# Fitting an antibody to a Dietzia STAS domain

A phenylalanine sits in a loop of this STAS domain-containing protein from Dietzia, with other aromatic rings and several charged side chains nearby. Our binder, an antibody Fv, is modelled against that surface. Structures and binding effects alike come from computation, not measurement.

Target: MKHSLHVLIRVGSHPGPVRVEAEGCLTAASATDLIRIIDHGARLDGCSRVWVDLFSLDHMDLSGVAALKDHARRHQAVAPHLPRLEIFAPTMPRPCDAAVCVHPFAGTDFSVAAVTR

Starting Fv: VH: DVQLQESGPSLVKPSQTLSLTCSVTGDSVSRGYRSWIRKFPGNRLEYMGYVSRSGDTYYNPSLKSRISITRDTSKNQYYLDLNSVTTEDTATYYCANGWGSYWGQGTLVTVSA VL: DIVLTQSPATLSVTPGNSVSLSCRASQSVDKLLHWYQQKSHESPRLLIKFVDLLMSGIPSRFSGSGSGTDFTLSINSVETEDFGMYFCQQLENYPLTFGGGTKLEIK

Modelled complex:
């Protein structure tokens, strides 16, 4: 059973926030991939903040959400010169059930798209 | 671009079921969270519920026993059924994406004898 | 349920002046608060996500601030197209709730 994560990155044309929107299923494994995308976004020229919106996920593992939040805390502590990373997650995440985890955009385990605002 | 359009009756009698349709264009109905939000006279907004990408539903507890949100992927539509309506259900009903990222134009439904 | 109280209920302003609209939550919603605009005979439009993230296409004269229970939507140099209703929405806890709205009208 595949756990798909689709990530949309919205980048403004000037100094401003980079918005990271996730759909599908967030696991501990896909959280590692999402962290790489978040870190890349924080290093884009003109990035003032990175906003990670998890409200469009269908399912999320507590370990995946915790990994993202732990990363944001560590990033702030060890790289305060880089933009802040903010993680917005629903209070009651629904875990991925591998036996029934089916998403409308299923395909690869991880995909990323970028758009200009 | 995704567009949402409500359709259904503008007048419903008390105790009947209010049934509305939201037609989705520019995206598959199953590729987003599809919600219903209503606005009462006096500008009070109420988030009624959603159907998720996987087909799971959430309903506002104030409506739990009366509300049903369903979808039909072949027609690219999703639906609101609200049972046992009263005059207090008179409102403008909006279909919306997610928690309100995009809204349809809205349809006024009056519940009156 | 988390109650959002918006004040004032009506705000009269001459175009060109700046205004601030208040939204107060009955308990902390952290930064999980959105702002919407609804003009006469139109649908609500999402202006701001998560307190201060301005949506694409929204003029920079709009800004948001706050955290926890007290939130502000600011409009610098109000334009005639800005008149209408403004609502806040919290996403911290179910049921998701909206404020009662502030009507922004011409003085």
């Amino acid at each position: 059973m595949k756990h798909s994560l689709h990530v949309l990155i919205r980048v403004g044309s000037h100094p401003g926030p980079v918005r990271v929107e996730a759909e599908g299923c967030l696991t501990a494994a896909s959280a590692t991939d999402l962290i790489r995308i978040i870190d890349h976004g924080a290093r884009l020229d003109g990035c003032s903040r990175v906003w990670v919106d998890l409200f469009s996920l269908d399912h999320m593992d507590l370990s995946g959400v915790a990994a993202l939040k732990d990363h944001a805390r560590r990033h702030q502590a060890v790289a305060p010169h880089l933009p802040r990373l903010e993680i917005f997650a629903p209070t009651m995440p629904r875990p991925c059930d591998a036996a029934v985890c089916v998403h409308p955009f299923a395909g690869t385990d991880f995909s990323v798209a970028a758009v200009t605002r | 671009d995704v567009q949402l359009q409500e359709s259904g009756p503008s007048l419903v009698k008390p105790s009947q079921t209010l049934s509305l349709t939201c037609s989705v264009t520019g995206d598959s109905v199953s590729r987003g969270y599809r919600s219903w939000i209503r606005k009462f006279p006096g500008n009070r907004l109420e988030y009624m519920g959603y159907v998720s990408r996987s087909g799971d539903t959430y309903y506002n507890p104030s409506l739990k026993s009366r509300i049903s949100i369903t979808r039909d992927t072949s027609k690219n539509q999703y639906y609101l059924d609200l049972n046992s309506v009263t005059t207090e259900d008179t409102a403008t009903y909006y279909c919306a994406n997610g928690w309100g990222s995009y809204w349809g134009q809205g349809t006024l439904v009056t519940v009156s004898a | 349920d988390i109650v959002l109280t918006q004040s004032p209920a009506t705000l009269s302003v001459t175009p060109g002046n700046s205004v601030s609209l208040s939204c107060r939550a009955s308990q902390s919603v952290d930064k999980l608060l959105h702002w919407y605009q609804q003009k006469s005979h139109e649908s609500p439009r999402l202006l701001i996500k998560f307190v201060d993230l301005l949506m694409s296409g929204i003029p920079s004269r709009f800004s948001g601030s706050g955290s926890g229970t007290d939130f502000t939507l600011s409009i610098n140099s109000v334009e005639t197209e800005d008149f209408g209703m403004y609502f806040c929405q919290q996403l911290e806890n179910y049921p998701l709730t909206f404020g009662g709205g502030t009507k922004l009208e011409i003085k």

HC and LC mark the antibody's heavy and light chains, each numbered sequentially. Initially, LC L32, LC F50, LC L91 and HC W99 surround the target's F55, while salt bridges flank this patch. Each design is built on and compared with the best so far, the incumbent.

## Design 1: LC L53Y

What does an aromatic ring do at this CDR-L2 position?

Result: Predicted affinity is about the same, and the incumbent stays. Leucine rests against the target's R19 and W51; tyrosine keeps both and reaches P17. However, LC K49 now lies near the like-charged target R19, which may offset the added contact.

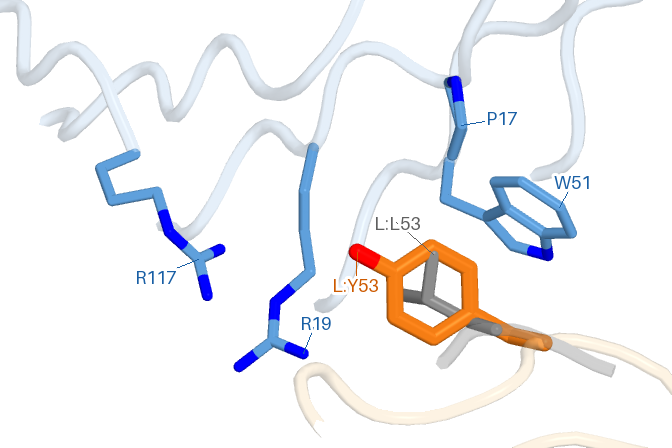
LC L53Y beside target P17, R19 and W51, with the old side chain gray, the new one orange and target residues blue. Here and below, any dashes link polar atoms that lie close in one sampled model; the text counts only contacts that most of the models share.

## Design 2: HC D56K

What follows from reversing a charge in CDR-H2?

Result: The modelled interaction gets weaker, so the change is dropped. Aspartate forms a salt bridge with the target's R94, whereas lysine only grazes target H59 and D97. HC Y33 picks up a hydrogen bond to R94, but that apparently cannot replace the charge pair.

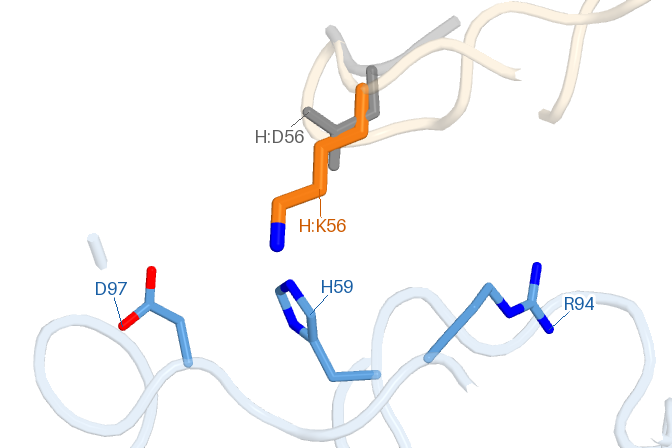
HC D56K with target H59, R94 and D97.

## Design 3: HC R31M/HC Y33W/LC D52L

How do three more hydrophobic residues fare across CDR-H1 and CDR-L2?

Result: This design underperforms badly in silico and is discarded. In the incumbent, HC R31 brushes target P104, HC Y33 hydrogen-bonds to the backbone of target L57, and LC D52 pairs with target R49. The variant has no reliably placed complex to inspect. Losing the polar contacts could matter, but no single change can be blamed.

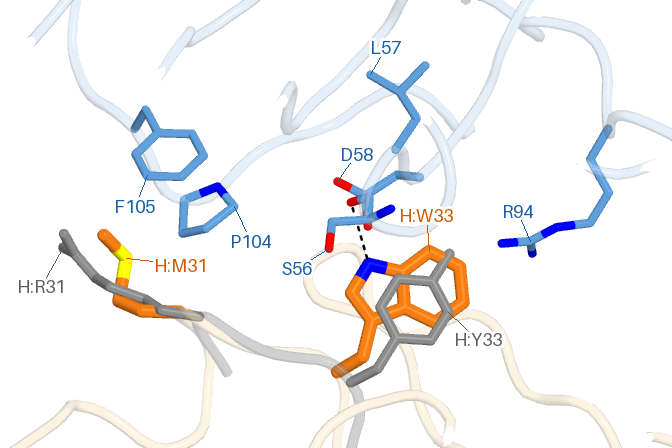
HC Y33W and HC R31M with target residues including S56, L57 and P104.

## Design 4: LC L53P

How does proline compare with leucine in CDR-L2?

Result: It is predicted to bind more weakly, and leucine stays. Proline retains the target's W51 but loses R19, which both leucine and tyrosine reach. Its short ring probably covers too little of this strand surface, and may also constrain the antibody loop.

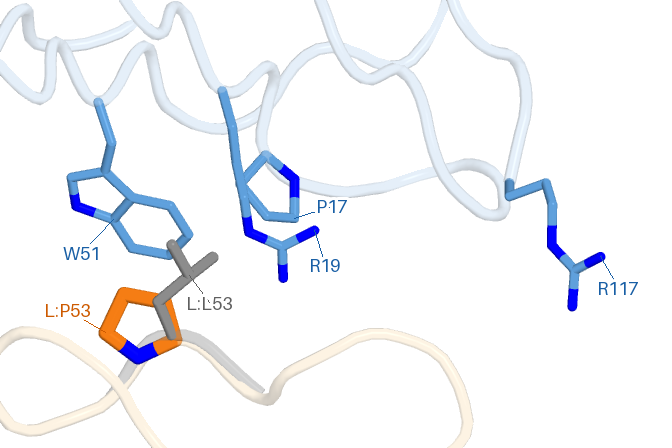
LC L53P with target P17, R19 and W51.

## Design 5: LC L32M

What about a flexible, unbranched side chain in CDR-L1?

Result: Predicted affinity is lower, leaving the incumbent in place. Both residues lie against the target's F55 and F88, so the contacts don't explain the drop. Branched leucine may simply fit those rings better.

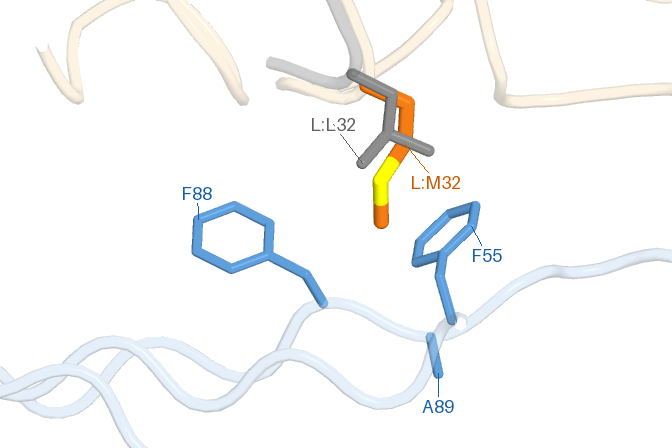
LC L32M with target F55, F88 and A89.

## Design 6: HC R31H

Does histidine behave differently from arginine in CDR-H1?

Result: The modelled interaction hardly shifts, and the change is not kept. Arginine skims target P104, and histidine skims target E23. Neither engages firmly, which suggests that this position contributes little here.

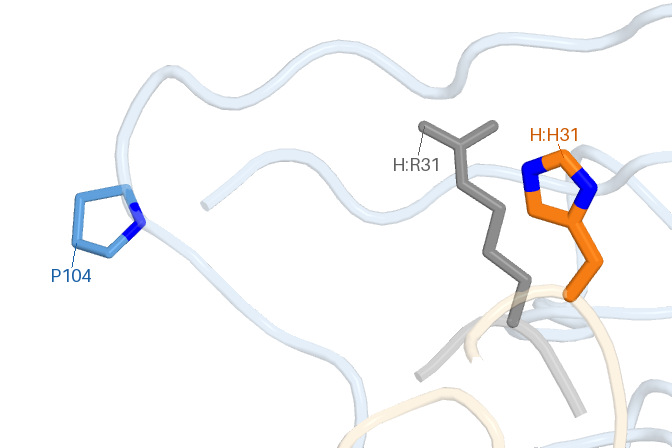
HC R31H with target P104.

## Design 7: HC S52Y

What happens when this CDR-H2 serine becomes tyrosine?

Result: Predicted affinity is far lower, and the design is set aside. Serine has no consistent target contact, and with tyrosine the model cannot settle on a binding arrangement. A plausible reading is that the ring is too large for the available space.

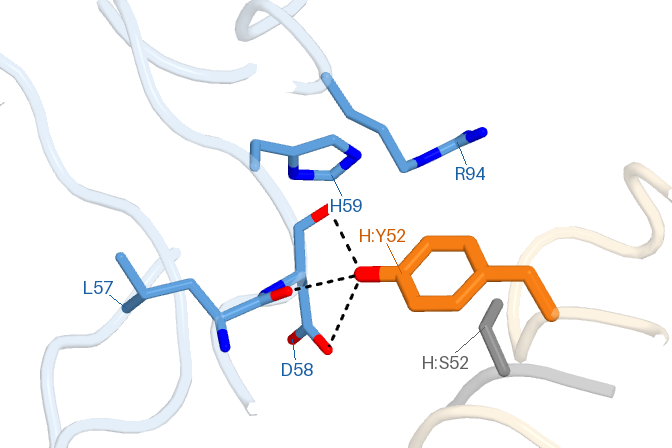
HC S52Y with target L57, D58, H59 and R94.

## Design 8: HC S54G

Does removing a small CDR-H2 side chain matter?

Result: The two perform about equally in silico, so serine remains. It makes only glancing contact with target D58 and H59, and glycine still brushes D58. There seems to be little to lose in this setting.

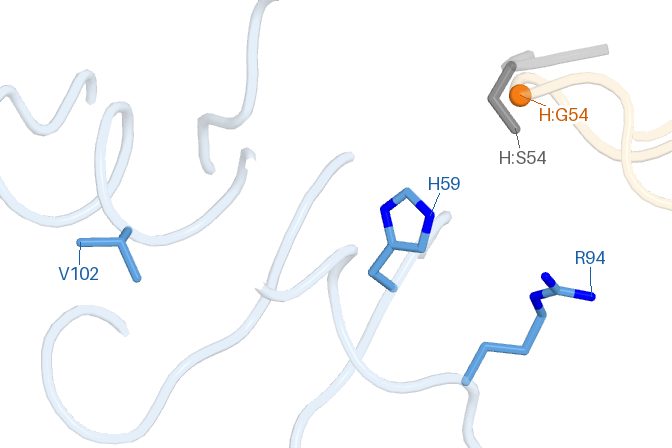
HC S54G with target H59, R94 and V102.

## Design 9: HC S52N

How does an amide compare with serine in CDR-H2?

Result: The modelled interaction gets stronger, making this the new incumbent. Where serine had no steady partner, asparagine nestles against target D58 and hydrogen-bonds to its backbone. It seems long enough to reach without tyrosine's bulk. HC Y50 also meets target M92, although hydrogen bonds from HC R53 to target S56 and from LC E92 to target T91 disappear.

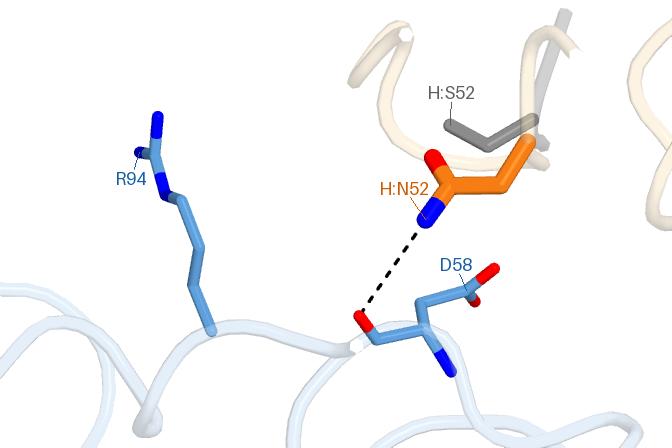
HC S52N with target D58 and R94.

## Design 10: LC L91P

What does proline do in CDR-L3?

Result: This design underperforms in silico and is not adopted. Proline, like leucine, touches target F55. The losses are elsewhere: HC N52 gives up its hydrogen bond to target D58, and HC Y50 leaves target M92. Proline may reshape the loop enough to shift how the Fv sits.

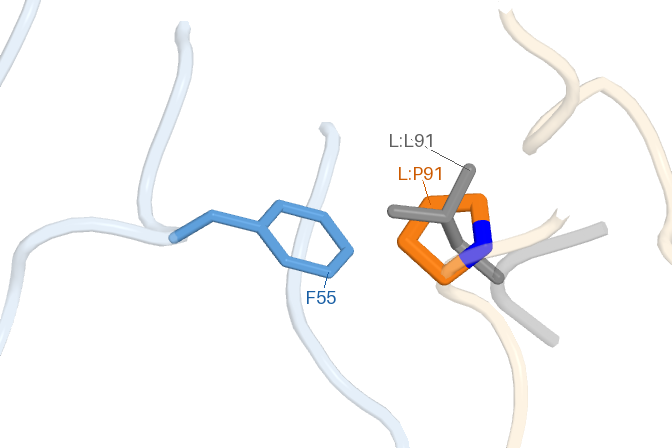
LC L91P with target F55.

## Design 11: LC F50W

How does a larger aromatic fare in CDR-L2?

Result: Tryptophan is predicted to bind more weakly, so phenylalanine stays. Both contact the target's F55 and F88, but tryptophan trades target D53 for W51. The larger ring may sit less comfortably in this cluster, even though HC R53 regains its bond to the target's S56 backbone.

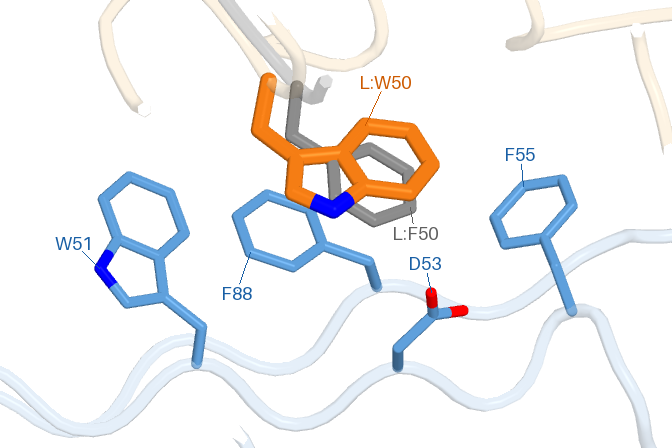
LC F50W with target W51, D53, F55 and F88.

## Design 12: HC D56E/HC W99Y/LC E92Q

What comes of three conservative changes across CDR-H2, CDR-H3 and CDR-L3?

Result: Predicted affinity is higher, and all three carry forward. HC E56 keeps aspartate's salt bridge to target R94 and hydrogen bond to target H59, and its longer chain now lies against both. HC Y99 still contacts target F55, without tryptophan's hydrogen bond to that residue's backbone. LC Q92 makes a backbone hydrogen bond to target T91, which glutamate only grazed.

Nearby, the HC S54 backbone bonds to target D58, while HC N52 loses its bond there. The closer fit around R94 may help, but the credit belongs to the combination.

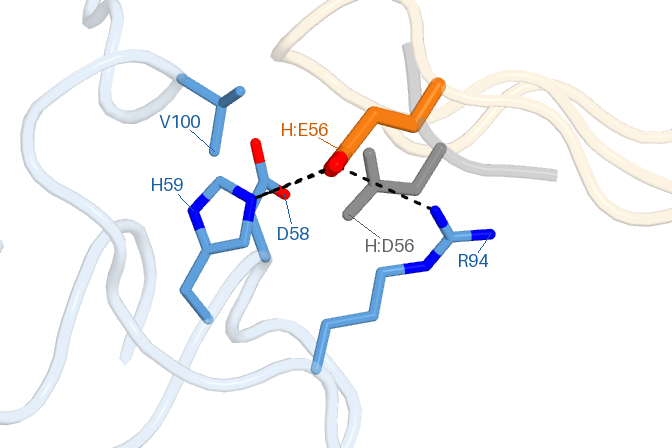
HC D56E with target D58, H59, R94 and V100.

## Design 13: HC R53G

What happens when a CDR-H2 arginine is reduced to glycine?

Result: It outperforms the incumbent in silico and replaces it. Arginine forms salt bridges with target E23 and D58 and a hydrogen bond to the target's S56 backbone. Glycine gives these up and bonds to D58 through its own backbone. HC S54 now rests against D58, and HC Y50 hydrogen-bonds to target R94. Removing the long side chain probably lets the loop settle closer, outweighing the lost charge pairs.

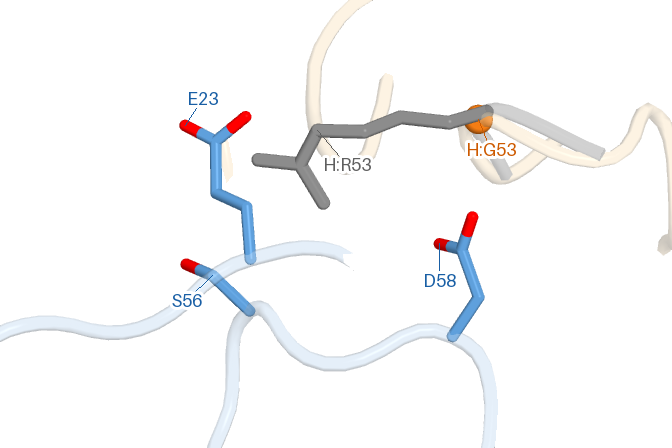
HC R53G with target E23, S56 and D58.

## Design 14: HC S30T

Does an added methyl group register in CDR-H1?

Result: Predicted affinity is essentially unchanged, and serine stays. Threonine turns a faint contact with target P104 into proper packing, but this peripheral patch seems to offer little reward.

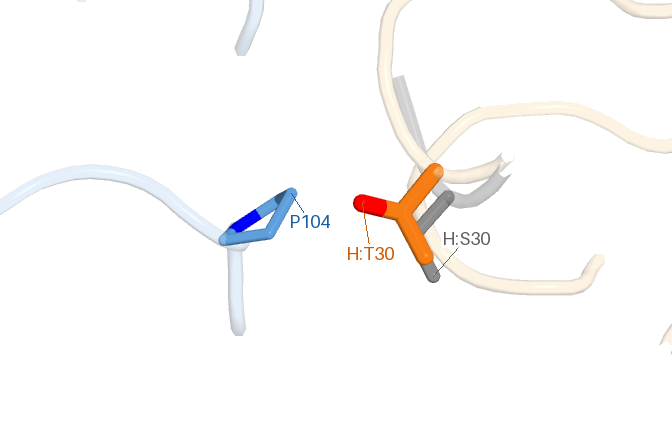
HC S30T with target P104.

## Design 15: HC Y33H

How does a smaller ring perform in CDR-H1?

Result: The modelled interaction is about as strong, and the incumbent holds. Histidine keeps tyrosine's contact with target S56 but loses target L57, including the backbone hydrogen bond. HC Y50 also loses its bond to target R94. The contacts don't explain why these losses cost so little.

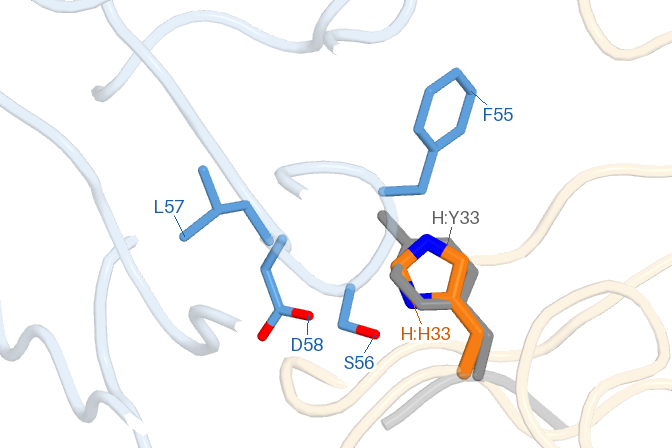
HC Y33H with target F55, S56, L57 and D58.

## Design 16: LC L91V

What about a shorter branched residue in CDR-L3?

Result: Valine is predicted to bind about as tightly, and leucine is retained. Both touch target F55. Since proline does too, its lower predicted affinity more likely reflects backbone geometry than reduced size.

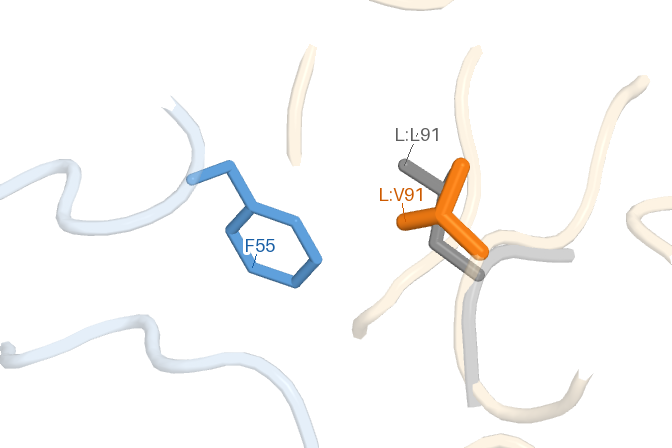
LC L91V with target F55.

## The best design

Design 13 is the overall best, carrying HC S52N/HC R53G/HC D56E/HC W99Y/LC E92Q. It is predicted to bind far more tightly than the starting Fv, with a confidently modelled interface.

Final Fv: VH: DVQLQESGPSLVKPSQTLSLTCSVTGDSVSRGYRSWIRKFPGNRLEYMGYVNGSGETYYNPSLKSRISITRDTSKNQYYLDLNSVTTEDTATYYCANGYGSYWGQGTLVTVSA VL: DIVLTQSPATLSVTPGNSVSLSCRASQSVDKLLHWYQQKSHESPRLLIKFVDLLMSGIPSRFSGSGSGTDFTLSINSVETEDFGMYFCQQLQNYPLTFGGGTKLEIK

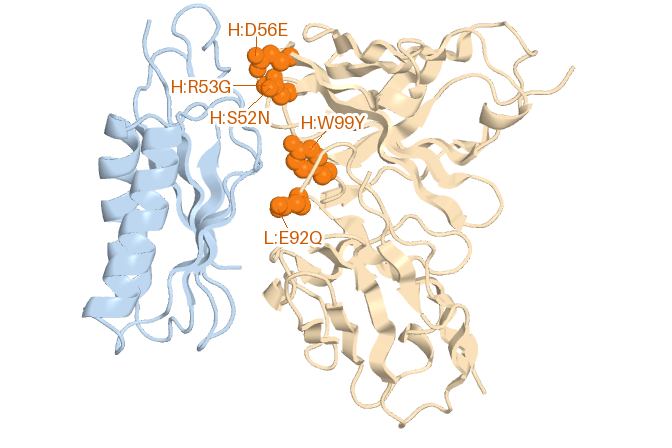
The final complex, with the target pale blue, the binder pale orange and side chains that differ from the start as orange spheres.

## What this target wants

Around target F55 and F88, the predictions favor closely fitted hydrophobic side chains: leucine at LC 32, phenylalanine at LC 50, leucine or valine at LC 91, and an aromatic at HC 99. At LC 53, leucine or tyrosine covers target R19 and W51.

Against target D58, H59 and R94, they favor a compact, polar CDR-H2: asparagine at HC 52, glycine at HC 53 and an acid at HC 56. The best model also retains salt bridges from LC K31, LC K49 and LC D52 to target E86, D53 and R49, respectively, though none is tested alone. HC 30, 31, 33 and 54 each tolerate the single change tried.

The predictions argue against a bulky ring at HC 52, lysine at HC 56, proline at LC 53 or LC 91, methionine at LC 32, tryptophan at LC 50, and the combination HC R31M/HC Y33W/LC D52L.